# Designing a minibinder against a DUF2147 domain-containing protein

The target is a DUF2147 domain-containing protein from Alphaproteobacteria.

Target sequence: MISRIAIGLAVALAAPTPALAGQYGVFRNPSGSVHVRLADCGKQLCGTIVKADAKARADAARAGQTKLIGLQLFRNLLPVATEKGAPRRWEGQVYIPDKDRTVSGSAELNGRTLTVKGCLLGDALCKAQDWVRVG

Starting binder sequence: NLAEEIVREVMSEEFRRRLDEYAEEDPIFRDLYERFFRAVREGDLEELKRVLAELFRRARELVDEGDWLKAINFVLLYEITALAIAVMEEEQN

Predicted starting complex, target first:
């Protein structure tokens, strides 16, 4: 009967593996001093420090932050509408451990790069960093 | 005076200590920090406005140079200076 030929078509089932929803990977800041796991946490984007070098820990400790591993860097970082084909974007606040200060901020994910931006005095004094996925 | 009292209430002991330490490290910040306290104590509104403008200019320079963390120190004092100005303007009107 013909069923033997239909079984051979099963080889074409090499469909792409779907990515886990709401899990974006682990990212490294430009200096490599911290690694941050990005994931959805409810409607927000959460960035959790999962690795920090000795310098990063010392700098944060001078500002009173003694537990850097597990620290959440994003505060109320909520998705915003973007045009089709544009990178995903979130807006809210970013915590700066070295100064124990929360600032206005945003994150934009484009491929393996997360652009994190923080602004002082409204939008007057901004800095952006490109964090790179490492896992 | 009221501005001086309000400034002392909003500056926690730890916050004041951190700025005092940075003033020992950065001569430009130290000058503005000392001028801020003197102007608040003396009720010198025009000097506070000058200090405010210089704080912003220096913070902008530092951001442009890539020293964003240093710029934060100047922004912190800027915010307190702006508060002092607002209080002093209300007192003098």
């Amino acid at each position: 009967m013909i069923s033997r030929i239909a079984i051979g078509l099963a080889v074409a089932l090499a469909a792409p593996t779907p990515a886990l929803a709401g899990q974006y990977g682990v990212f490294r800041n430009p200096s490599g001093s911290v690694h941050v796991r990005l994931a959805d946490c409810g409607k927000q984007l959460c960035g959790t420090i999962v690795k920090a070098d000795a310098k990063a820990r010392a700098d944060a400790a001078r500002a009173g932050q003694t537990k850097l591993i597990g620290l959440q860097l994003f505060r109320n970082l909520l998705p915003v509408a973007t045009e089709k084909g544009a990178p995903r974007r979130w807006e809210g606040q970013v915590y700066i451990p070295d100064k124990d200060r929360t600032v206005s901020g945003s994150a934009e994910l484009n491929g393996r790069t997360l652009t994190v931006k923080g602004c002082l005095l409204g939008d007057a004094l901004c800095k952006a960093q490109d964090w790179v996925r490492v896992g | 005076n009221l501005a001086e009292e309000i400034v002392r209430e909003v500056m926690s002991e730890e916050f004041r200590r951190r700025l005092d330490e940075y003033a020992e490290e950065d001569p430009i910040f130290r000058d503005l920090y000392e001028r801020f306290f003197r102007a608040v104590r003396e009720g010198d509104l025009e000097e506070l406005k000058r200090v405010l403008a210089e704080l912003f200019r220096r913070a902008r320079e530092l951001v442009d140079e890539g020293d964003w963390l240093k710029a934060i120190n100047f922004v912190l004092l800027y915010e307190i200076t702006a508060l002092a100005i607002a209080v002093m303007e209300e007192e003098q009107n």

Every structure and binding outcome here is computed, and none has been measured.

## Methionine in place of Glu79

The binder's Glu79 forms a salt bridge with the target's Arg101. Can uncharged methionine do its job?

The design is predicted to bind worse, so the starting sequence remains the working design. The variant cannot be placed reliably on the target, but methionine cannot form a salt bridge, and that loss is the likely cost.

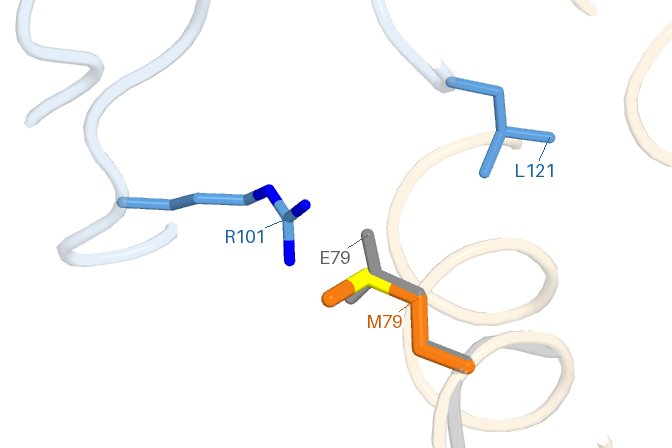
Methionine (orange) in place of Glu79 (gray), overlaid on the earlier design's pose, with target residues Arg101 and Leu121 in blue. Here and below, any dashes link polar atoms that lie close in one sampled model; the text counts only contacts that most of the models share.

## Isoleucine in place of Arg18

The binder's Arg18 only grazes the target's Ala63, Lys99 and Asp100. What does a branched, nonpolar side chain do here?

The substitution is predicted to be neutral and is not kept. Ile18 rests against target Ala63 and Lys99, and binder Glu21 gains a salt bridge with target Arg62, while binder Leu69 loses its contact with Lys99. These shifts may cancel out.

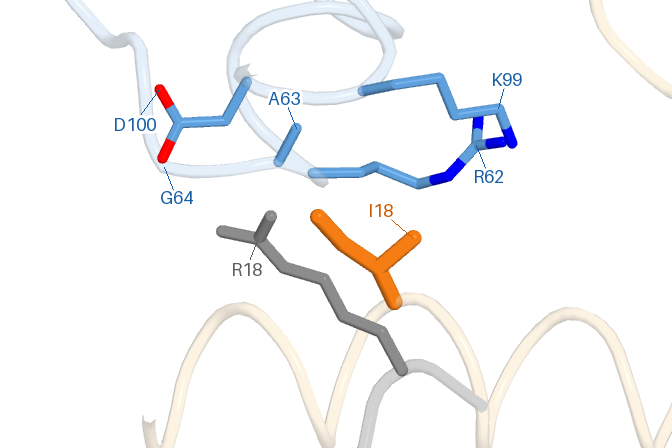
Isoleucine in place of Arg18, with target residues Arg62, Ala63, Lys99 and Asp100.

## Glutamate in place of Arg60

Arg60, in the binder's fourth helix, lies against the target's Leu125. What happens when its charge is reversed?

Predicted affinity rises, and Glu60 enters the working design. It touches the same leucine, so the contacts don't explain the gain. One possibility is that shedding a positive charge suits a target site that already carries Lys99, Arg101 and Lys127.

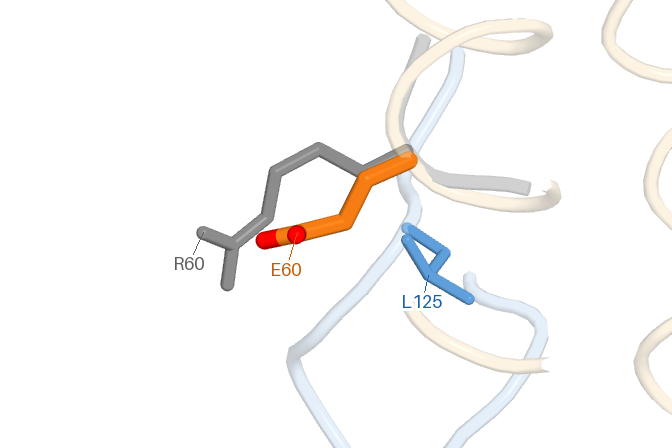
Glutamate in place of Arg60, with the target's Leu125.

## Phenylalanine in place of Trp68

Trp68, in the binder's fifth helix, nestles among the target's Ile96, Gly118, Leu120 and Lys127 and hydrogen-bonds to the backbone of its Leu125. Will a smaller aromatic ring serve?

Predicted affinity falls, and Trp68 stays. Phenylalanine reaches the same four side-on partners but has no ring NH to donate the hydrogen bond. Losing that bond, perhaps along with some buried surface, probably accounts for the drop, even though binder Leu69 picks up a contact with target Asp98.

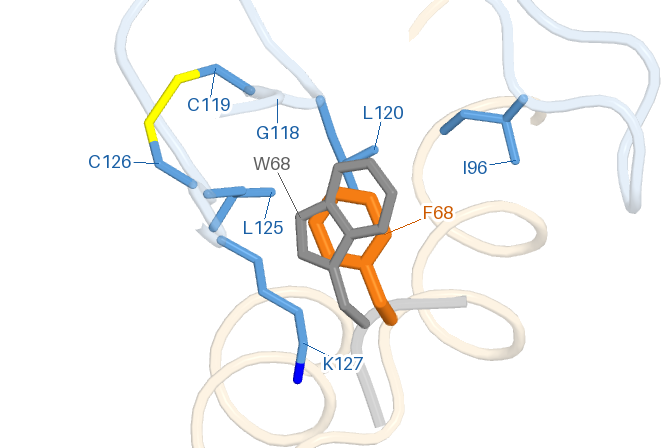
Phenylalanine in place of Trp68, with target residues Ile96, Gly118, Leu120, Leu125 and Lys127.

## Arginine in place of Glu21

In the working design, Glu21 sits in the second helix and has no lasting contact with the target. Does reversing its charge matter?

Predicted affinity is about the same, so Glu21 remains. Arginine finds no steady partner either, which is probably why the charge makes so little difference.

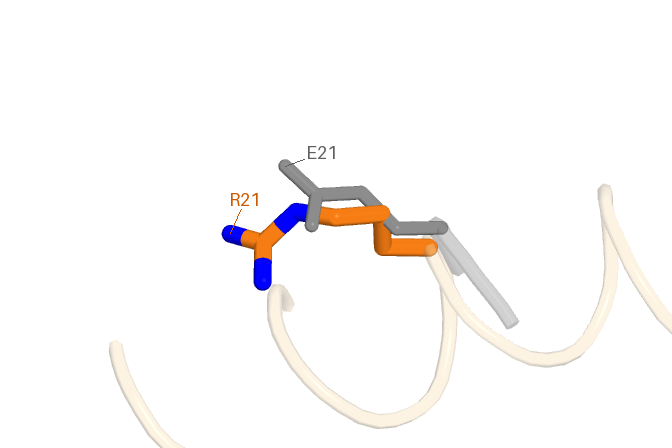
Arginine in place of Glu21, with no target residue near enough to draw.

## Aspartate in place of Asn73

Asn73, in the binder's fifth helix, just brushes the target's Lys99. What comes of a side chain with similar shape and a negative charge?

This design is predicted to bind better, and Asp73 joins Glu60 in the working design. The aspartate forms a salt bridge with Lys99. It seems to turn a glancing contact into a useful attraction without needing extra room.

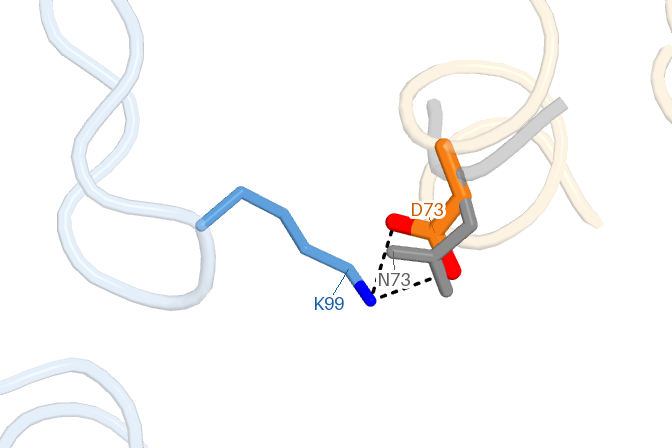
Aspartate in place of Asn73, with the target's Lys99.

## Lysine in place of Asp73

The binder's Asp73 now pairs with the target's Lys99. How does a long, positive side chain fare in that spot?

The substitution is predicted to be deleterious, and Asp73 is retained. Lys73 makes no steady contact with the target. The salt bridge is gone, and like charges may keep the two lysines apart.

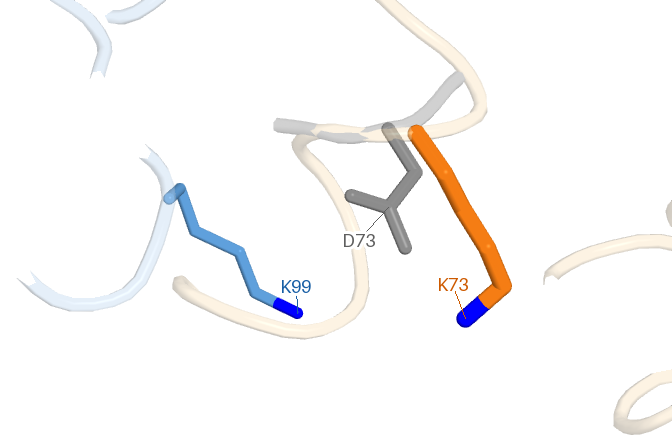
Lysine in place of Asp73, with the target's Lys99.

## Glutamate in place of Ile72

The binder's Ile72 presses against the target's Lys99 and Leu120, one charged and one nonpolar. Does an acidic residue suit this mixed setting?

Predicted affinity is far lower, so Ile72 stays. Glutamate touches both residues and even adds a salt bridge with target Arg101. The likely trouble is that a carboxylate tucked beside a leucine must give up its surrounding water, a cost that one new charge pair may not repay.

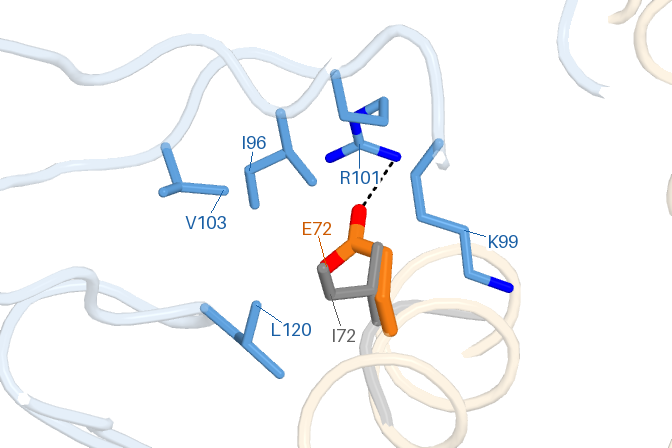
Glutamate in place of Ile72, with target residues Ile96, Lys99, Arg101 and Leu120.

## Glycine in place of Phe56

Phe56, in the binder's fourth helix, lies against Leu121 and Leu125, both loop residues of the target. What if its side chain is removed?

The design is predicted to bind worse and is set aside. Gly56 has no lasting target contact. Elsewhere, binder Glu79 loses its salt bridge with target Arg101, and binder Arg18 comes close to that like-charged residue. Lost nonpolar contact is a plausible cause, though glycine may also loosen the helix.

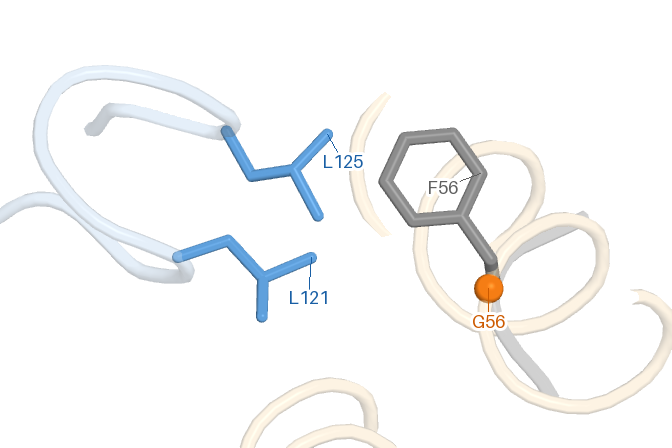
Glycine in place of Phe56, with the target's Leu121 and Leu125.

## Histidine in place of Glu14

Glu14, in the binder's second helix, has no steady partner on the target. Does histidine change anything?

Predicted affinity holds about level, and Glu14 is kept. His14 does form a hydrogen bond with target Asp100, but a bond at the edge of an interface may be worth little more than the bonds to water it replaces.

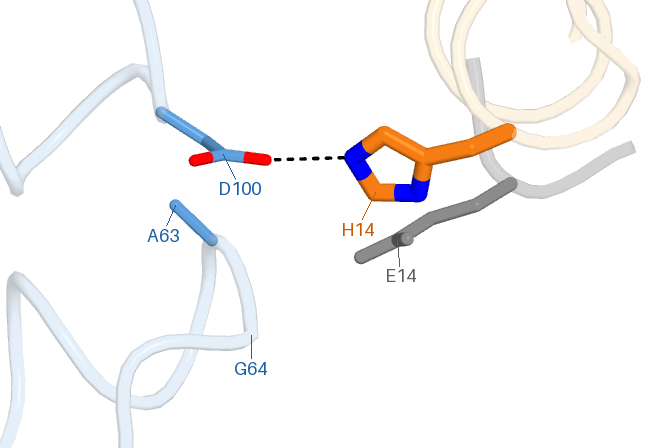
Histidine in place of Glu14, with target residues Ala63, Gly64 and Asp100.

## Glutamine in place of Leu69

The binder's Leu69 leans on the target's Lys99. Can a polar side chain of similar size stand in?

Predicted affinity falls, so the working design keeps Leu69. Glutamine only skims target Ile96, Asp98 and Lys99. Lysine has a long hydrocarbon stem beneath its charged tip, and leucine is probably the better match for that surface.

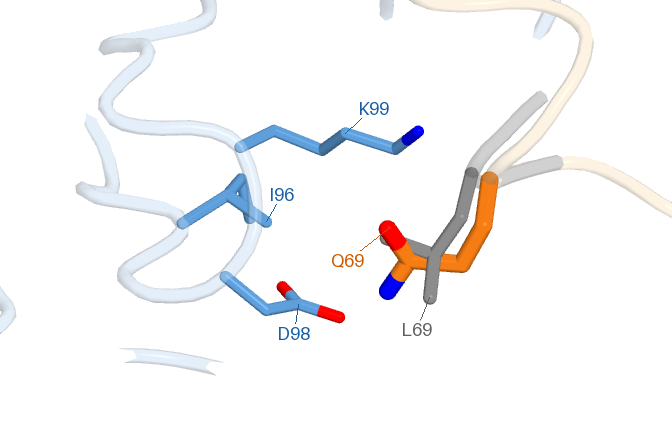
Glutamine in place of Leu69, with target residues Ile96, Asp98 and Lys99.

## Serine in place of Val63

Val63, in the binder's fourth helix, also touches the target's Leu125. How does small, polar serine compare?

It is predicted to be deleterious, and Val63 remains. Ser63 makes only faint contact with target Leu125 and Cys126. Valine's two methyl groups seem to cover the leucine in a way that a hydroxyl cannot.

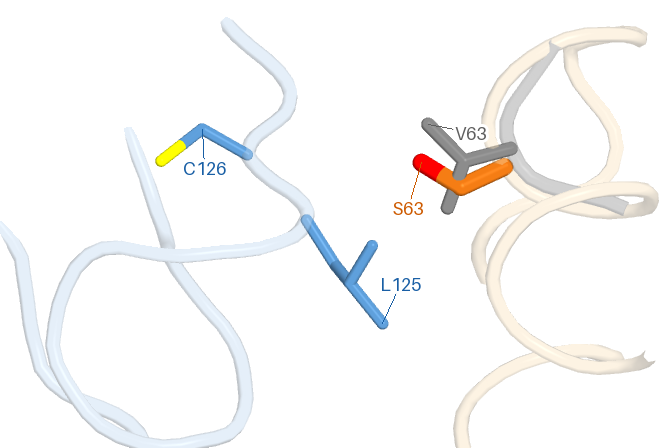
Serine in place of Val63, with the target's Leu125 and Cys126.

## Histidine in place of Glu60

The binder's Glu60 rests on the target's Leu125. What does a ring do in place of this flexible chain?

The design is predicted to bind worse, so Glu60 stays. His60 still touches Leu125, but binder Phe56, a helical turn away, no longer does. The rigid ring may disturb the way neighboring side chains fit around the leucine.

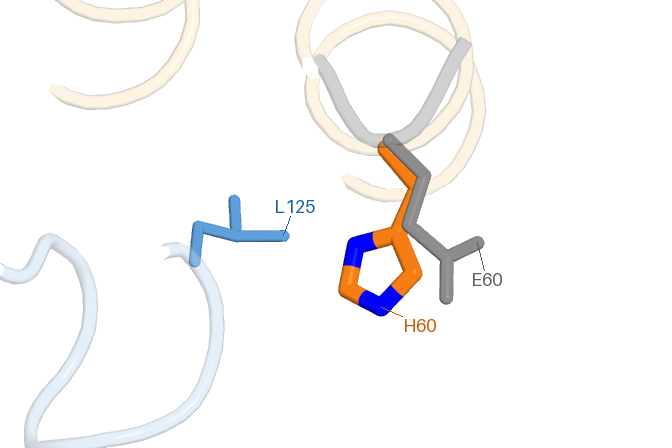
Histidine in place of Glu60, with the target's Leu125.

## Isoleucine in place of Arg18, alongside Glu60 and Asp73

The binder's Arg18 still only brushes the target's Ala63, Lys99 and Asp100. Does isoleucine behave differently now that the working design has changed?

It is again predicted to be neutral and is left out. This time Ile18 has no steady target contact. Similar outcomes with and without such contact suggest that this position contributes little.

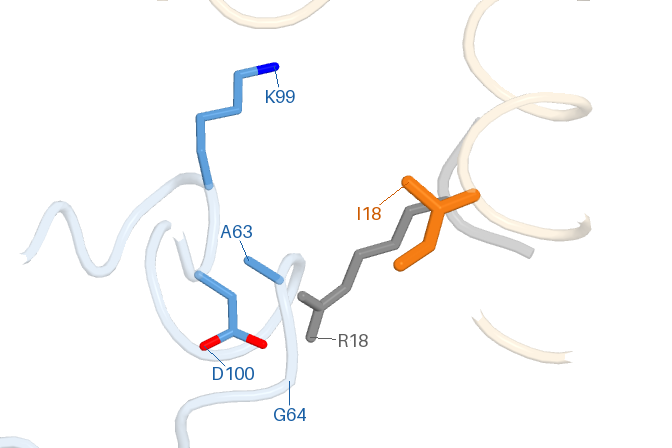
Isoleucine in place of Arg18, with target residues Ala63, Gly64, Lys99 and Asp100.

## Methionine in place of Leu76

Leu76, in the binder's fifth helix, sits against the target's Arg101. What happens with a longer, unbranched side chain that is still nonpolar?

The substitution is predicted to be beneficial, and the working design now carries Glu60, Asp73 and Met76. Methionine touches the same arginine, so no new partner explains the gain. Its flexibility may let it follow the long arginine side chain more closely.

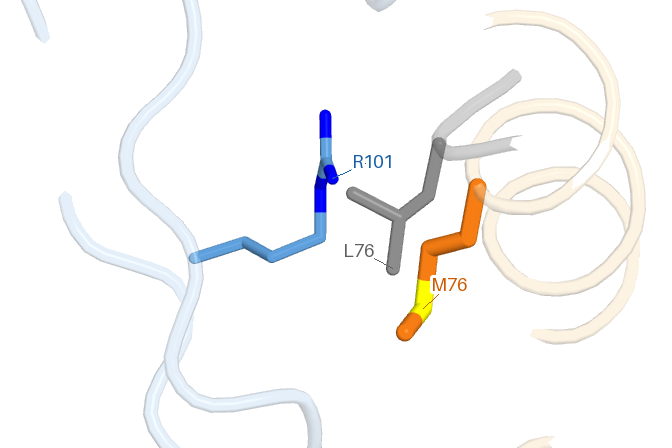
Methionine in place of Leu76, with the target's Arg101.

## Aspartate in place of Glu60

The binder's Glu60 continues to touch the target's Leu125. Does it matter if the acid is one carbon shorter?

Predicted affinity is essentially unchanged, and Glu60 is retained. Asp60 keeps the leucine contact, which suggests that the exact reach of this side chain is not critical.

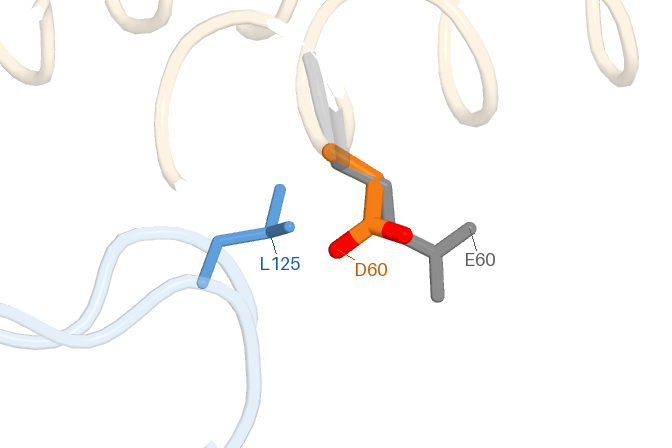
Aspartate in place of Glu60, with the target's Leu125.

## Asparagine in place of Asp73

The binder's Asp73 holds its salt bridge with the target's Lys99. With Met76 present, what does restoring the original asparagine do?

The design is predicted to bind far worse, so Asp73 stays. Asn73 makes only glancing contact with Lys99. Because the two side chains are so alike in shape, the negative charge is very likely what counts, in keeping with the earlier result for lysine.

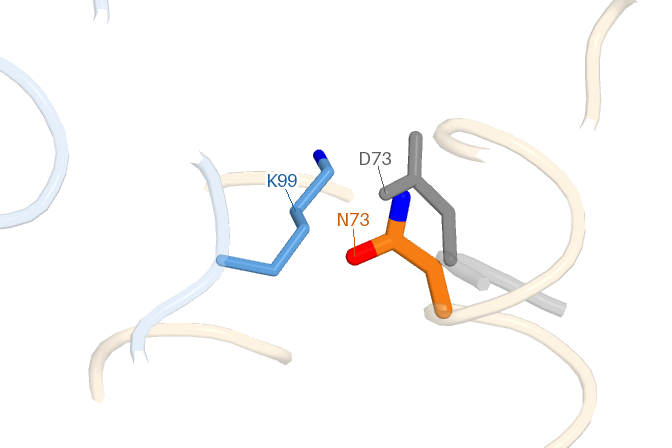
Asparagine in place of Asp73, with the target's Lys99.

## Glutamine in place of Glu60

The binder's Glu60 has a nonpolar partner, the target's Leu125. What does exchanging an acid for its amide do here?

The substitution is predicted to be neutral, and Glu60 remains. Gln60 maintains the contact, so a negative charge seems unnecessary. With glutamate, aspartate and glutamine performing alike, the earlier gain probably came from removing arginine's positive charge or bulk, while histidine's ring may be an awkward fit.

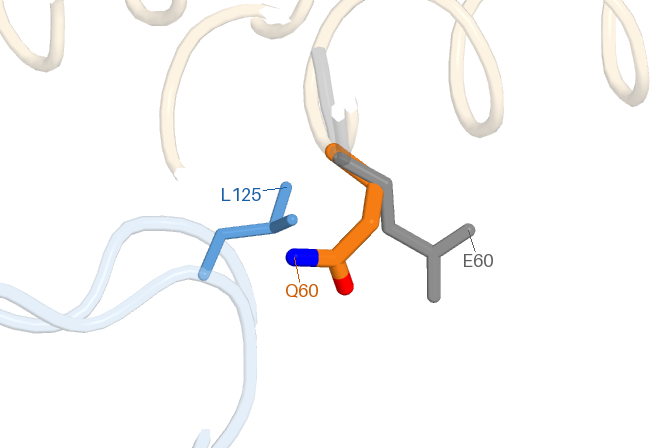
Glutamine in place of Glu60, with the target's Leu125.

## Methionine in place of Ile72

In the working design, Ile72 contacts the target's Ile96, Lys99 and Leu120. How does a more flexible nonpolar residue fare?

Predicted affinity stays about the same, and Ile72 is kept. Met72 holds all three contacts and also reaches target Arg101. Glutamate reached that arginine too, so nonpolar character appears to matter more here than exact shape or an extra partner.

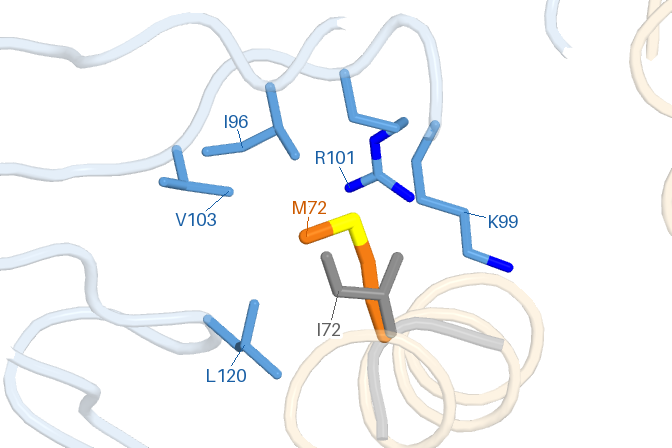
Methionine in place of Ile72, with target residues Ile96, Lys99, Arg101 and Leu120.

## The resulting design

The best design overall has glutamate in place of Arg60, aspartate in place of Asn73 and methionine in place of Leu76. It is predicted to bind far better than the starting design, and its interface is modelled with confidence.

Final binder sequence: NLAEEIVREVMSEEFRRRLDEYAEEDPIFRDLYERFFRAVREGDLEELKRVLAELFRRAEELVDEGDWLKAIDFVMLYEITALAIAVMEEEQN

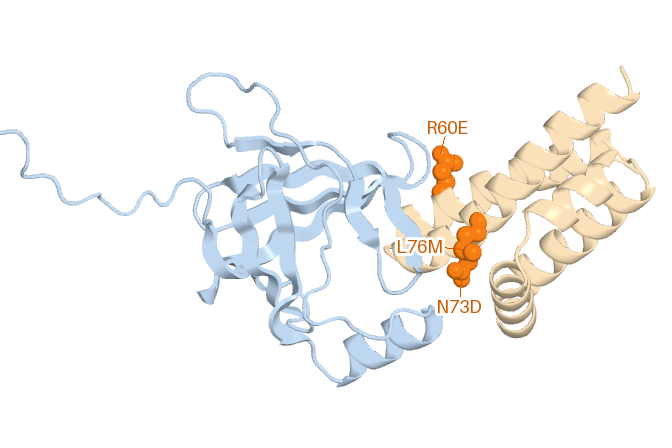
The whole final complex, with the target in pale blue, the binder in pale orange and the side chains that differ from the start as orange spheres.

## What this target wants from a binder

The predictions favor a nonpolar face built from the binder's fourth and fifth helices. Phe56 and Val63 cover target Leu125, while Trp68 combines broad contact with a backbone hydrogen bond. Leucine suits binder position 69, and either isoleucine or methionine suits 72. Binder Val75 and Tyr78 also touch target Leu121, though their importance is untested.

The predictions also favor acidic partners for the target's positive side chains: binder Asp73 for Lys99 and Glu79 for Arg101, with Met76 against that same arginine. Binder position 60 does better with glutamate, aspartate or glutamine than with arginine or histidine. The substitutions tried at binder positions 14, 18 and 21 make little difference.

The changes to avoid, on these predictions, are shrinking the binder's aromatic residues at 56 and 68, removing its acids at 73 and 79, and putting polar side chains at 63, 69 or 72, especially glutamate at 72, even though it offers a new salt bridge.